The target is a bacterial protein containing a transcriptional coactivator p15 (PC4) C-terminal domain.

Target sequence: MLIGKMNRGNRERLMVTVENVKGTKVIDLRVYNVMHDGELQATPAGVSLGADQIDTIIDLLKEAKKKVGERI

Starting antibody Fv, numbered sequentially along each chain: VH: QVQLVQSGAEVQKPGASVKVSCKASGYSFTNLDINWVRQATGQGLEWMGWMSGFDGKTGYAQKFQGRVTLTRNTSISTAYMELTSLRSEDTAVYYCATFTEVVRAGEEEGYYWGQGTLVTVSS VL: DIQLTQSPSSLSASVGDSVTITCRASQGIYDDLAWYQQRPGKVPEVLIYAADKLKSGVPSRFSGSGSGTDFTLTISSLQPEDVATYYCQKTFDSPYTFGQGTRLEIK

The two are predicted to dock like this:
């Protein structure tokens, strides 16, 4: 199930999906390519996260956002 | 609501340069890319190039490479397009536009256009 | 570079007719295609995004279909206000290439 997509240029996109793997839901963050025939193809560049990891990754991303905005 | 407001019409001589401004409002200026598109009278739409909202990197259509320069002033939420070595075939309406970079399932893609700026190149 | 070729370049039809405009991409673009309407003297406006999704506020007589390289805009029950030039555009990431346009006139 697609949750959303982000532009990455160069015929790529980052896609966030919810997948059911043998009765367990996982969150997949993955780079997809638009192939020359127009099909999307998943790449090895991505991670799958269990539902129990979601709150943790959100908190880590919020902290990373703060660090990116800090002046050096 | 996203709005893009462009500078007024320009008349230029061949060989001159023109700089069109595009002031953005209704969103954080650095969240979206700005694209530039032109249309000569009675002709089709031509994509000219874009500038990243995040870091200001640019990309240009091959036809315009070397003659167009995109810049911005983030403190006033304004993008600029400069076209040099003007010729009569550069007479056109020039648009700034912003297009969706992130799409959530079930959300509409955003397509926001400035009102256009007529640039006339005549001797 | 990706090129978009529209067909036909122009057409003339009567009120109430159904018309079809096609757009072919030189290489596959998935569903990254929008259809625009540009009325004389106006800025272009999006009708269809993501190949087949109707933008809110657009009449349901407009519809889009296709994926990959071949895309279609259909206007059913043509109305007088549909006199315009129609463009396809590759979307989502650069380049944001446009088709050459299709001029629609009412007899």
């Amino acid at each position: 199930m697609l949750i959303g997509k982000m532009n990455r240029g160069n015929r790529e996109r980052l896609m966030v999906t919810v997948e059911n793997v043998k009765g367990t839901k996982v969150i997949d963050l993955r780079v997809y390519n638009v192939m020359h025939d127009g099909e999307l193809q998943a790449t090895p560049a991505g991670v799958s996260l269990g539902a129990d990891q979601i709150d943790t990754i959100i908190d880590l991303l919020k902290e990373a956002k703060k660090k990116v905005g800090e002046r050096i | 609501q996203v709005q893009l407001v462009q500078s007024g019409a320009e008349v230029q001589k061949p060989g001159a340069s023109v700089k069109v401004s595009c002031k953005a409002s209704g969103y954080s200026f650095t969240n979206l890319d700005i694209n530039w598109v032109r249309q000569a009278t009675g002709q089709g739409l031509e994509w000219m190039g874009w500038m990243s909202g995040f870091d200001g990197k640019t990309g240009y259509a091959q036809k315009f490479q070397g003659r167009v320069t995109l810049t911005r002033n983030t403190s006033i939420s304004t993008a600029y397009m400069e076209l040099t070595s003007l010729r009569s075939e550069d007479t056109a309406v020039y648009y700034c536009a912003t297009f969706t970079e992130v799409v959530r399932a079930g959300e509409e893609e955003g397509y926001y256009w400035g009102q256009g700026t007529l640039v006339t190149v005549s001797s | 570079d990706i090129q978009l070729t529209q067909s036909p370049s122009s057409l003339s039809a009567s009120v109430g007719d159904s018309v079809t405009i096609t757009c072919r991409a030189s290489q596959g673009i998935y569903d990254d295609l929008a259809w625009y309407q540009q009325r004389p003297g106006k800025v272009p406006e999006v009708l269809i995004y993501a190949a087949d999704k109707l933008k809110s506020g657009v009449p349901s007589r407009f519809s889009g279909s296709g994926s990959g390289t071949d895309f279609t805009l259909t206007i059913s029950s043509l109305q007088p206000e549909d006199v315009a030039t129609y463009y396809c555009q590759k979307t989502f990431d650069s380049p944001y290439t446009f088709g050459q346009g299709t001029r629609l006139e009412i007899k």

All structures and binding outcomes here are computed predictions, not laboratory measurements.

## Mutant 1

Heavy-chain Ala105, backbone-bonded to target Ile3, becomes Asn, and Glu109, grazing target Lys5, becomes Gln. Light-chain Tyr30, against target Val34 and Leu40, becomes Val, and Tyr96, grazing target Asn7, becomes Phe. Is predicted affinity better than the starting design's?

Result: No, far poorer. No reliable pose emerges, so the loss cannot be traced to one mutation.

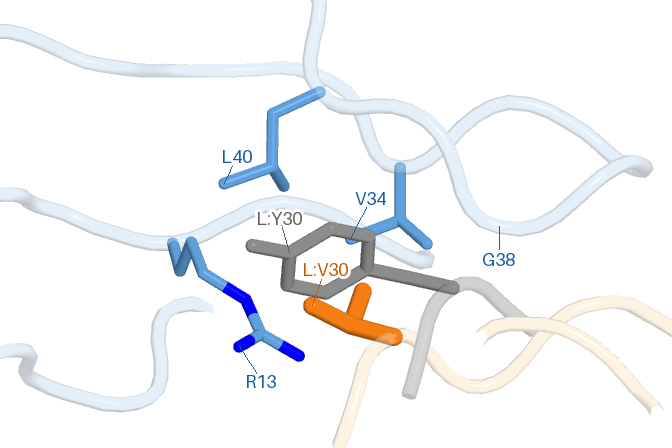
Light-chain Tyr30 to Val near target Val34 and Leu40, with the old side chain gray, the new one orange and target residues blue. Here and below, any dashes link polar atoms that lie close in one sampled model; the discussion ignores those that don't recur across predictions.

## Mutant 2

Heavy-chain Glu101 to Arg accompanies light-chain Gly28 to Tyr. The Glu101 backbone hydrogen-bonds to target Asn7, and Gly28 to target Arg11 and His36. What affinity change is expected?

Result: A large decrease, with no dependable pose. A ring may not fit where glycine approaches so closely, though the charge reversal could also matter.

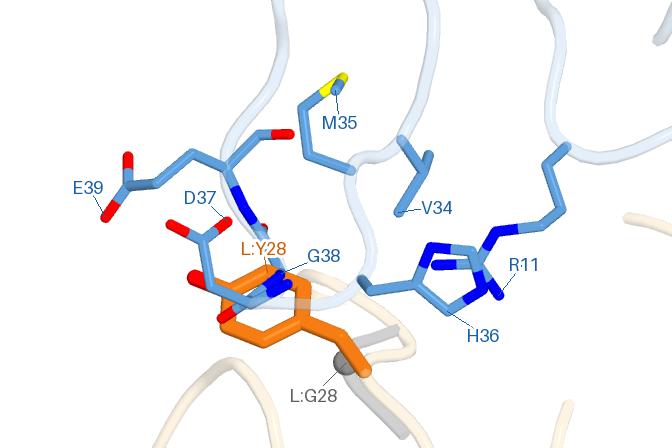
Light-chain Gly28 to Tyr, overlaid on the earlier pose near target Arg11 and His36.

## Mutant 3

Light-chain Tyr30 becomes Gly, and light-chain Phe92, which lies against target Lys5, Met6, Asn7 and Arg13, becomes Tyr. True or false: predicted binding stays about equal?

Result: False; it is far worse, and the pose is uncertain. Glycine removes the packing against target Val34 and Leu40, while the added hydroxyl may crowd position 92.

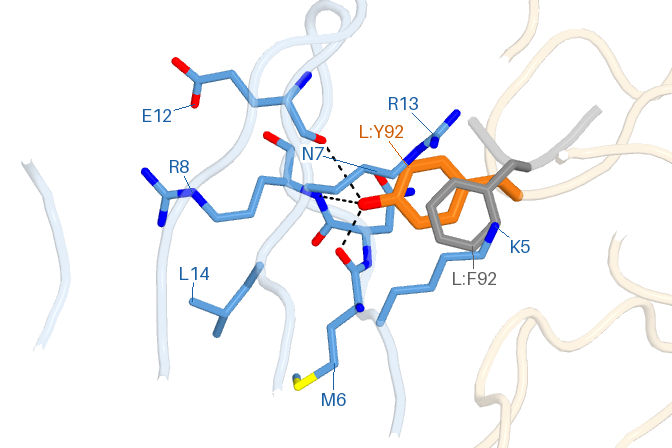
Light-chain Phe92 to Tyr beside target Lys5, Met6, Asn7 and Arg13.

## Mutant 4

Heavy-chain Val103, packed and backbone-bonded against target Lys5, becomes Thr. Light-chain Asp31, which brushes that lysine, becomes Ser. How is the modelled bound state affected?

Result: It is destabilised. The binder sits differently, with Thr103 hydrogen-bonding to target Gly38 and Glu39 and Ser31 making no lasting contact. A polar group at 103 may favor this other site.

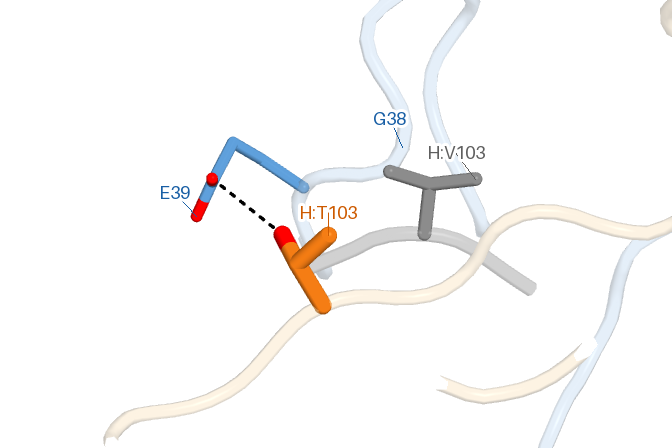
Heavy-chain Val103 to Thr near target Gly38 and Glu39, with the old binder overlaid on the new pose.

## Mutant 5

Heavy-chain Glu109 skims target Lys5, and light-chain Asp32 forms a salt bridge with target Arg13. If you tried Glu109 to Asp with Asp32 to Tyr, what would you anticipate?

Result: A steep predicted decline, without a trustworthy pose. Tyrosine cannot supply the charge that pairs with Arg13, a plausible cause.

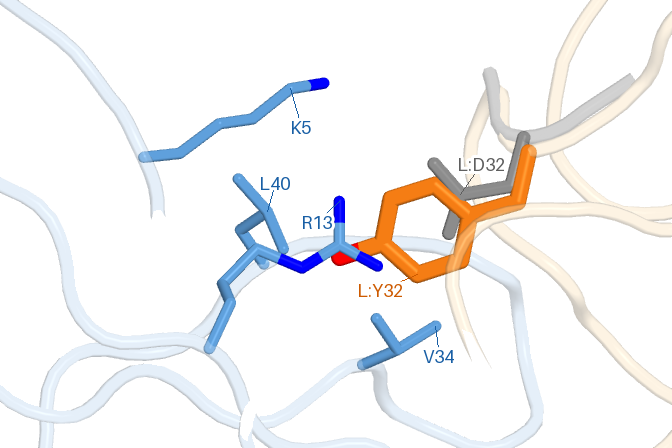
Light-chain Asp32 to Tyr, overlaid on the earlier pose near target Lys5 and Arg13.

## Mutant 6

Heavy-chain Phe29, which has no stable target contact, and heavy-chain Val102, which rests on target Met6, both become Ile. Does predicted affinity beat the best design so far?

Result: No, it is much poorer, and no pose is convincing. Ile102 may be too large, or replacing Phe29 may disturb its own loop.

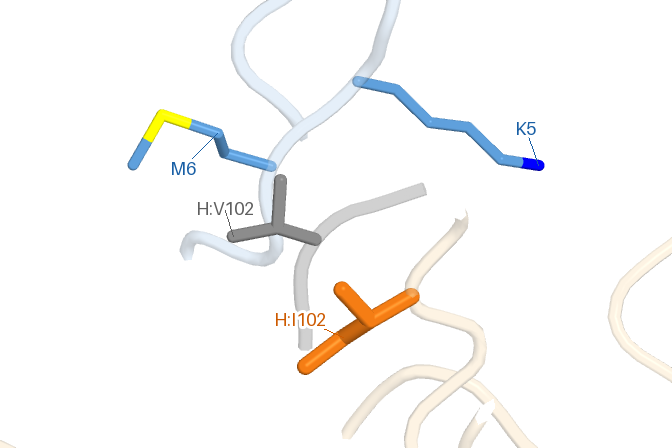
Heavy-chain Val102 to Ile, overlaid on the earlier pose near target Lys5 and Met6.

## Mutant 7

Heavy-chain Val102 to Ile now comes with heavy-chain Gly56 to Lys, at a position without steady target contact. What is the expected affinity change?

Result: A decrease. Ile102 leaves target Met6 and only brushes Lys5, while Lys56 finds no partner. Light-chain Phe92 and Asp93 lose hydrogen bonds to target Asn7 and Arg11. Both Ile102 mutants suggest that valine fits better.

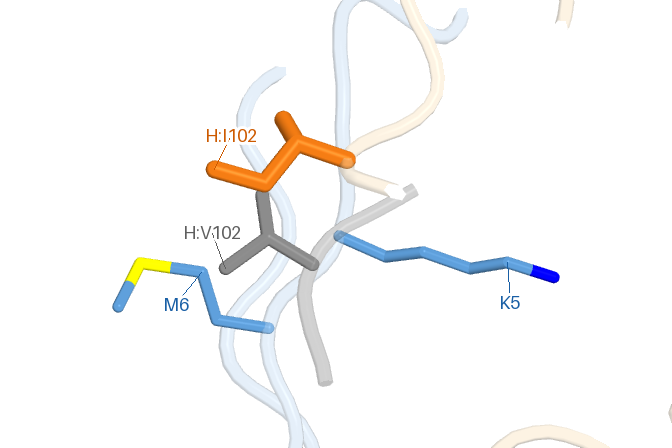
Heavy-chain Val102 to Ile beside target Lys5 and Met6.

## Mutant 8

Light-chain Gln27, hydrogen-bonded to target Arg11 and His36, becomes Met. Light-chain Asp93, touching target Gly9 and the Arg11 backbone, becomes Asn. True or false: modelled binding is about unchanged?

Result: False; it is better, and both mutations are kept. Met27 lies against Arg11, probably suiting its hydrocarbon stem. Asn93, whose amide can donate hydrogen bonds, engages target Asn7. Heavy-chain Glu101 gains a bond to Asn7 and Glu109 a salt bridge to target Lys5, though light-chain Phe92 loses its Asn7 bond.

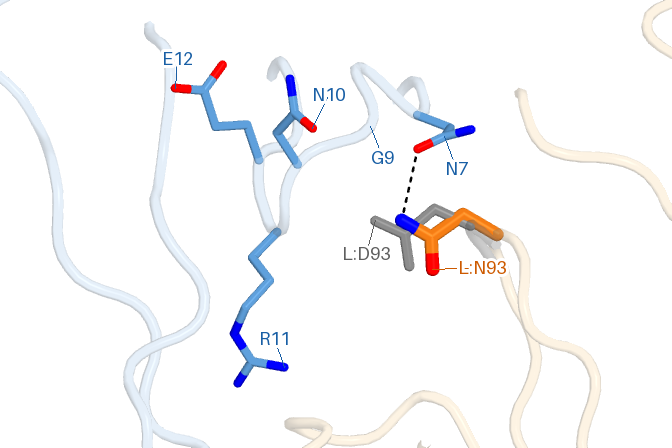
Light-chain Asp93 to Asn near target Asn7, Gly9 and Arg11.

## Mutant 9

Heavy-chain Asp33 becomes Gln and heavy-chain Asp55 becomes Asn. Neither aspartate consistently touches the target. What happens to the predicted bound state?

Result: It is strongly destabilised, with no reliable pose. The contacts do not explain why.

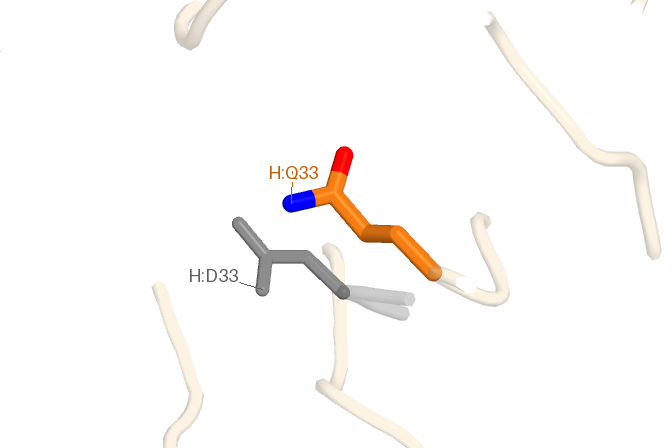
Heavy-chain Asp33 to Gln, with no target residue close enough to draw.

## Mutant 10

Light-chain Tyr30 covers target Val34 and Leu40, and light-chain Asp32 pairs with target Arg13. What would you anticipate from Tyr30 to Asp with Asp32 to Asn?

Result: A sharp predicted decline, leaving the pose unresolved. Placing a charge beside hydrophobic residues and neutralising a salt bridge could both be costly.

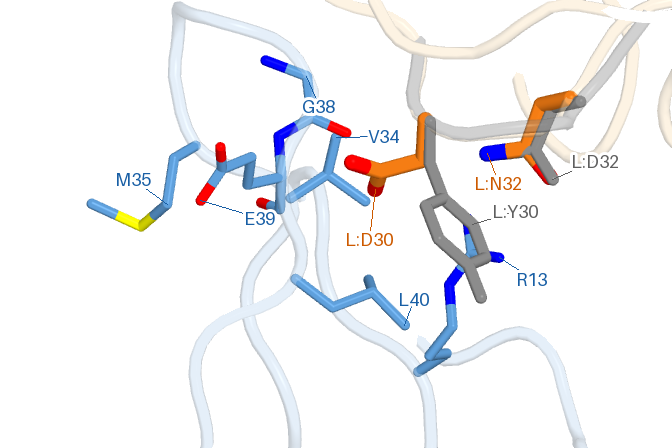
Light-chain Tyr30 to Asp and Asp32 to Asn, overlaid on the earlier pose near target Arg13, Val34 and Leu40.

## Mutant 11

Light-chain Gly28, bonded to target Arg11 and His36, becomes Ser. So does light-chain Phe92, which spans target Lys5 to Asn7 and Arg13. Is predicted affinity better than in the best design so far?

Result: No, far poorer, with no credible pose. Serine probably cannot replace the ring's broad packing, and may also crowd position 28.

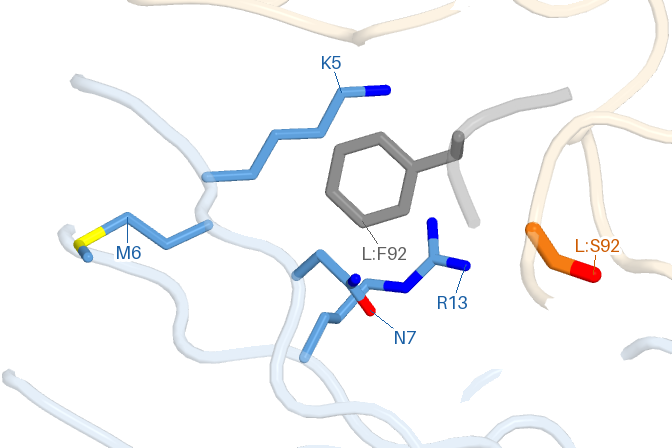
Light-chain Phe92 to Ser, overlaid on the earlier pose near target Lys5, Met6, Asn7 and Arg13.

## Mutant 12

Heavy-chain Asp33 and Phe99, neither in steady contact with the target, both become Gln. What affinity change is expected?

Result: An increase, and both are carried forward. Gln33 just reaches target Asn7, while Gln99 makes no lasting contact. Light-chain Phe92 regains its Asn7 bond, and Asn93 adds bonds to target Arg13 and the Glu12 backbone. Heavy-chain Glu101 and Glu109 lose their recently gained bonds. The benefit seems indirect and, given mutant 9, dependent on context.

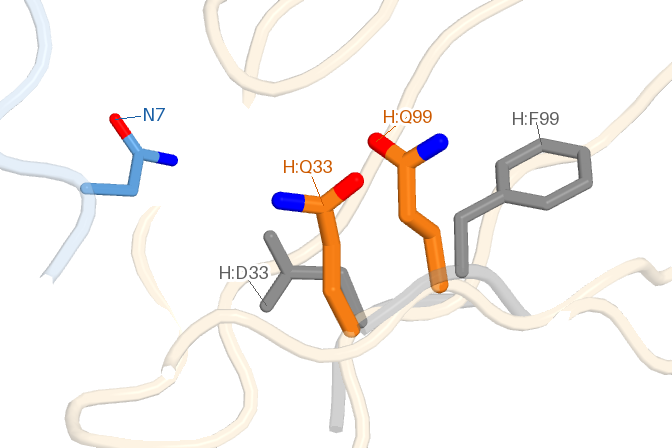
Heavy-chain Asp33 to Gln and Phe99 to Gln, with target Asn7.

## Mutant 13

Heavy-chain Phe54 becomes Ile, Asp55 becomes Asn and Thr100 becomes Ser; none steadily touches the target. Light-chain Tyr96, grazing target Asn7, becomes Leu. True or false: predicted binding matches the best design so far?

Result: False; it is better, and all four stay. Ile54 settles against target Met6, a good hydrophobic match, while the other three make no stable contact. Heavy-chain Gln33 now hydrogen-bonds to Asn7, and light-chain Asn93 leans on target Arg11. No single mutation can be credited.

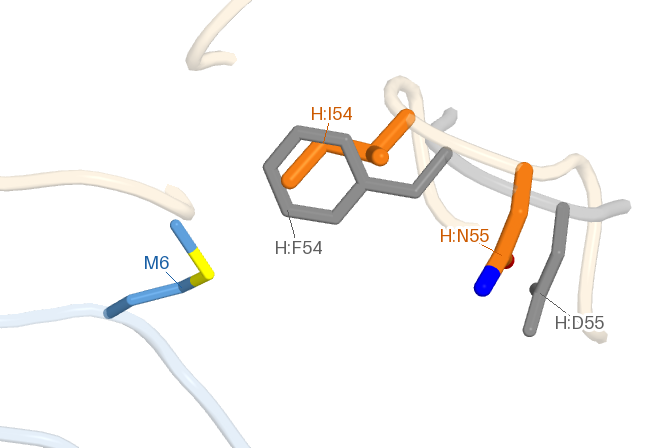
Heavy-chain Phe54 to Ile and Asp55 to Asn, with target Met6.

## Mutant 14

Heavy-chain Glu101, backbone-bonded to target Asn7, becomes Arg. Light-chain Met27 and Gly28, both contacting target Arg11 and His36, become Ala and Arg respectively. Light-chain Asp32, paired with target Arg13, becomes Glu. How does the modelled bound state respond?

Result: It is greatly destabilised. Arg101 keeps the backbone bond, and Glu32 bridges target Lys5 and Arg13. But Ala27 and Arg28 shift to target Asp37, with Arg28 also pairing with Glu39. Light-chain Tyr30 loses target Val34 and Gly38, and heavy-chain Ile54 loses Met6. The new salt bridges apparently cannot offset the displaced loop.

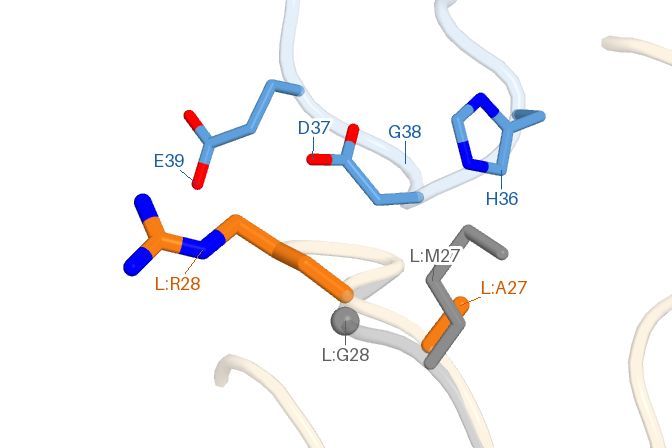
Light-chain Gly28 to Arg and Met27 to Ala near target His36, Asp37 and Glu39, with the old binder overlaid on the new pose.

## Mutant 15

Light-chain Met27 rests on target Arg11 and His36, and light-chain Tyr30 on target Val34 and Leu40. What would you anticipate from Met27 to Trp with Tyr30 to Val?

Result: A large predicted decline. Both keep their partners, and light-chain Asp32 gains a salt bridge to target Lys5, but Gly28 loses its Arg11 bond. The contacts explain little; tryptophan may nudge the loop, or valine may cover less surface.

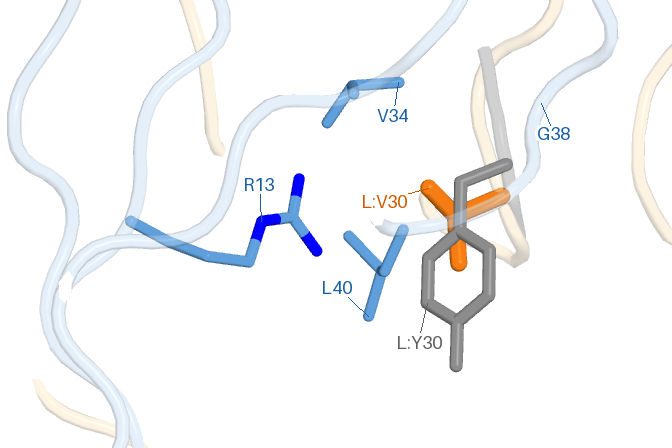
Light-chain Tyr30 to Val beside target Val34, Gly38 and Leu40.

## What the target wants

The overall best is mutant 13, which includes the mutations of mutants 8 and 12. It has a confidently modelled interface and is predicted to bind far better than the starting design.

Final sequence: VH: QVQLVQSGAEVQKPGASVKVSCKASGYSFTNLQINWVRQATGQGLEWMGWMSGINGKTGYAQKFQGRVTLTRNTSISTAYMELTSLRSEDTAVYYCATQSEVVRAGEEEGYYWGQGTLVTVSS VL: DIQLTQSPSSLSASVGDSVTITCRASMGIYDDLAWYQQRPGKVPEVLIYAADKLKSGVPSRFSGSGSGTDFTLTISSLQPEDVATYYCQKTFNSPLTFGQGTRLEIK

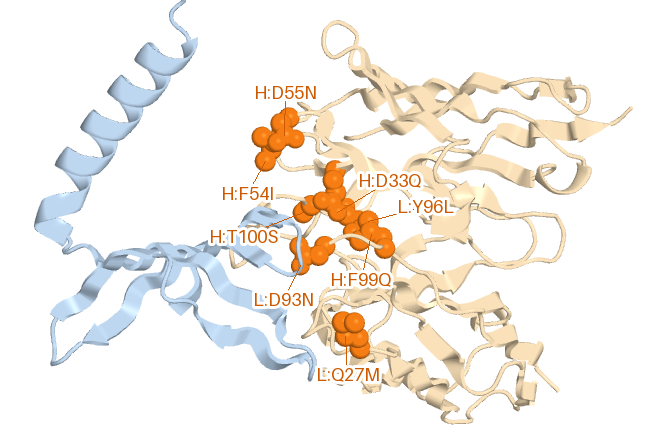
The final complex, with the target pale blue, the binder pale orange and changed side chains as orange spheres.

The predictions favor heavy-chain Glu101, Val103 and Ala105 pairing their backbones with the target strand at Asn7, Lys5 and Ile3. Target Met6 suits aliphatic partners, heavy-chain Val102 and Ile54. Target Asn7 suits neutral amides, heavy-chain Gln33 and light-chain Asn93.

On the light chain, they favor flexible Met27 and tiny Gly28 by target Arg11 and His36, aromatic Tyr30 over target Val34 and Leu40, acidic Asp32 opposite target Arg13, and Phe92 across target Lys5 to Asn7.

They argue against enlarging light-chain Gly28, shrinking Tyr30, neutralising Asp32 or replacing Phe92, and against making heavy-chain Val102 bulkier or Val103 polar. Every mutation came with others, so each preference is an inference.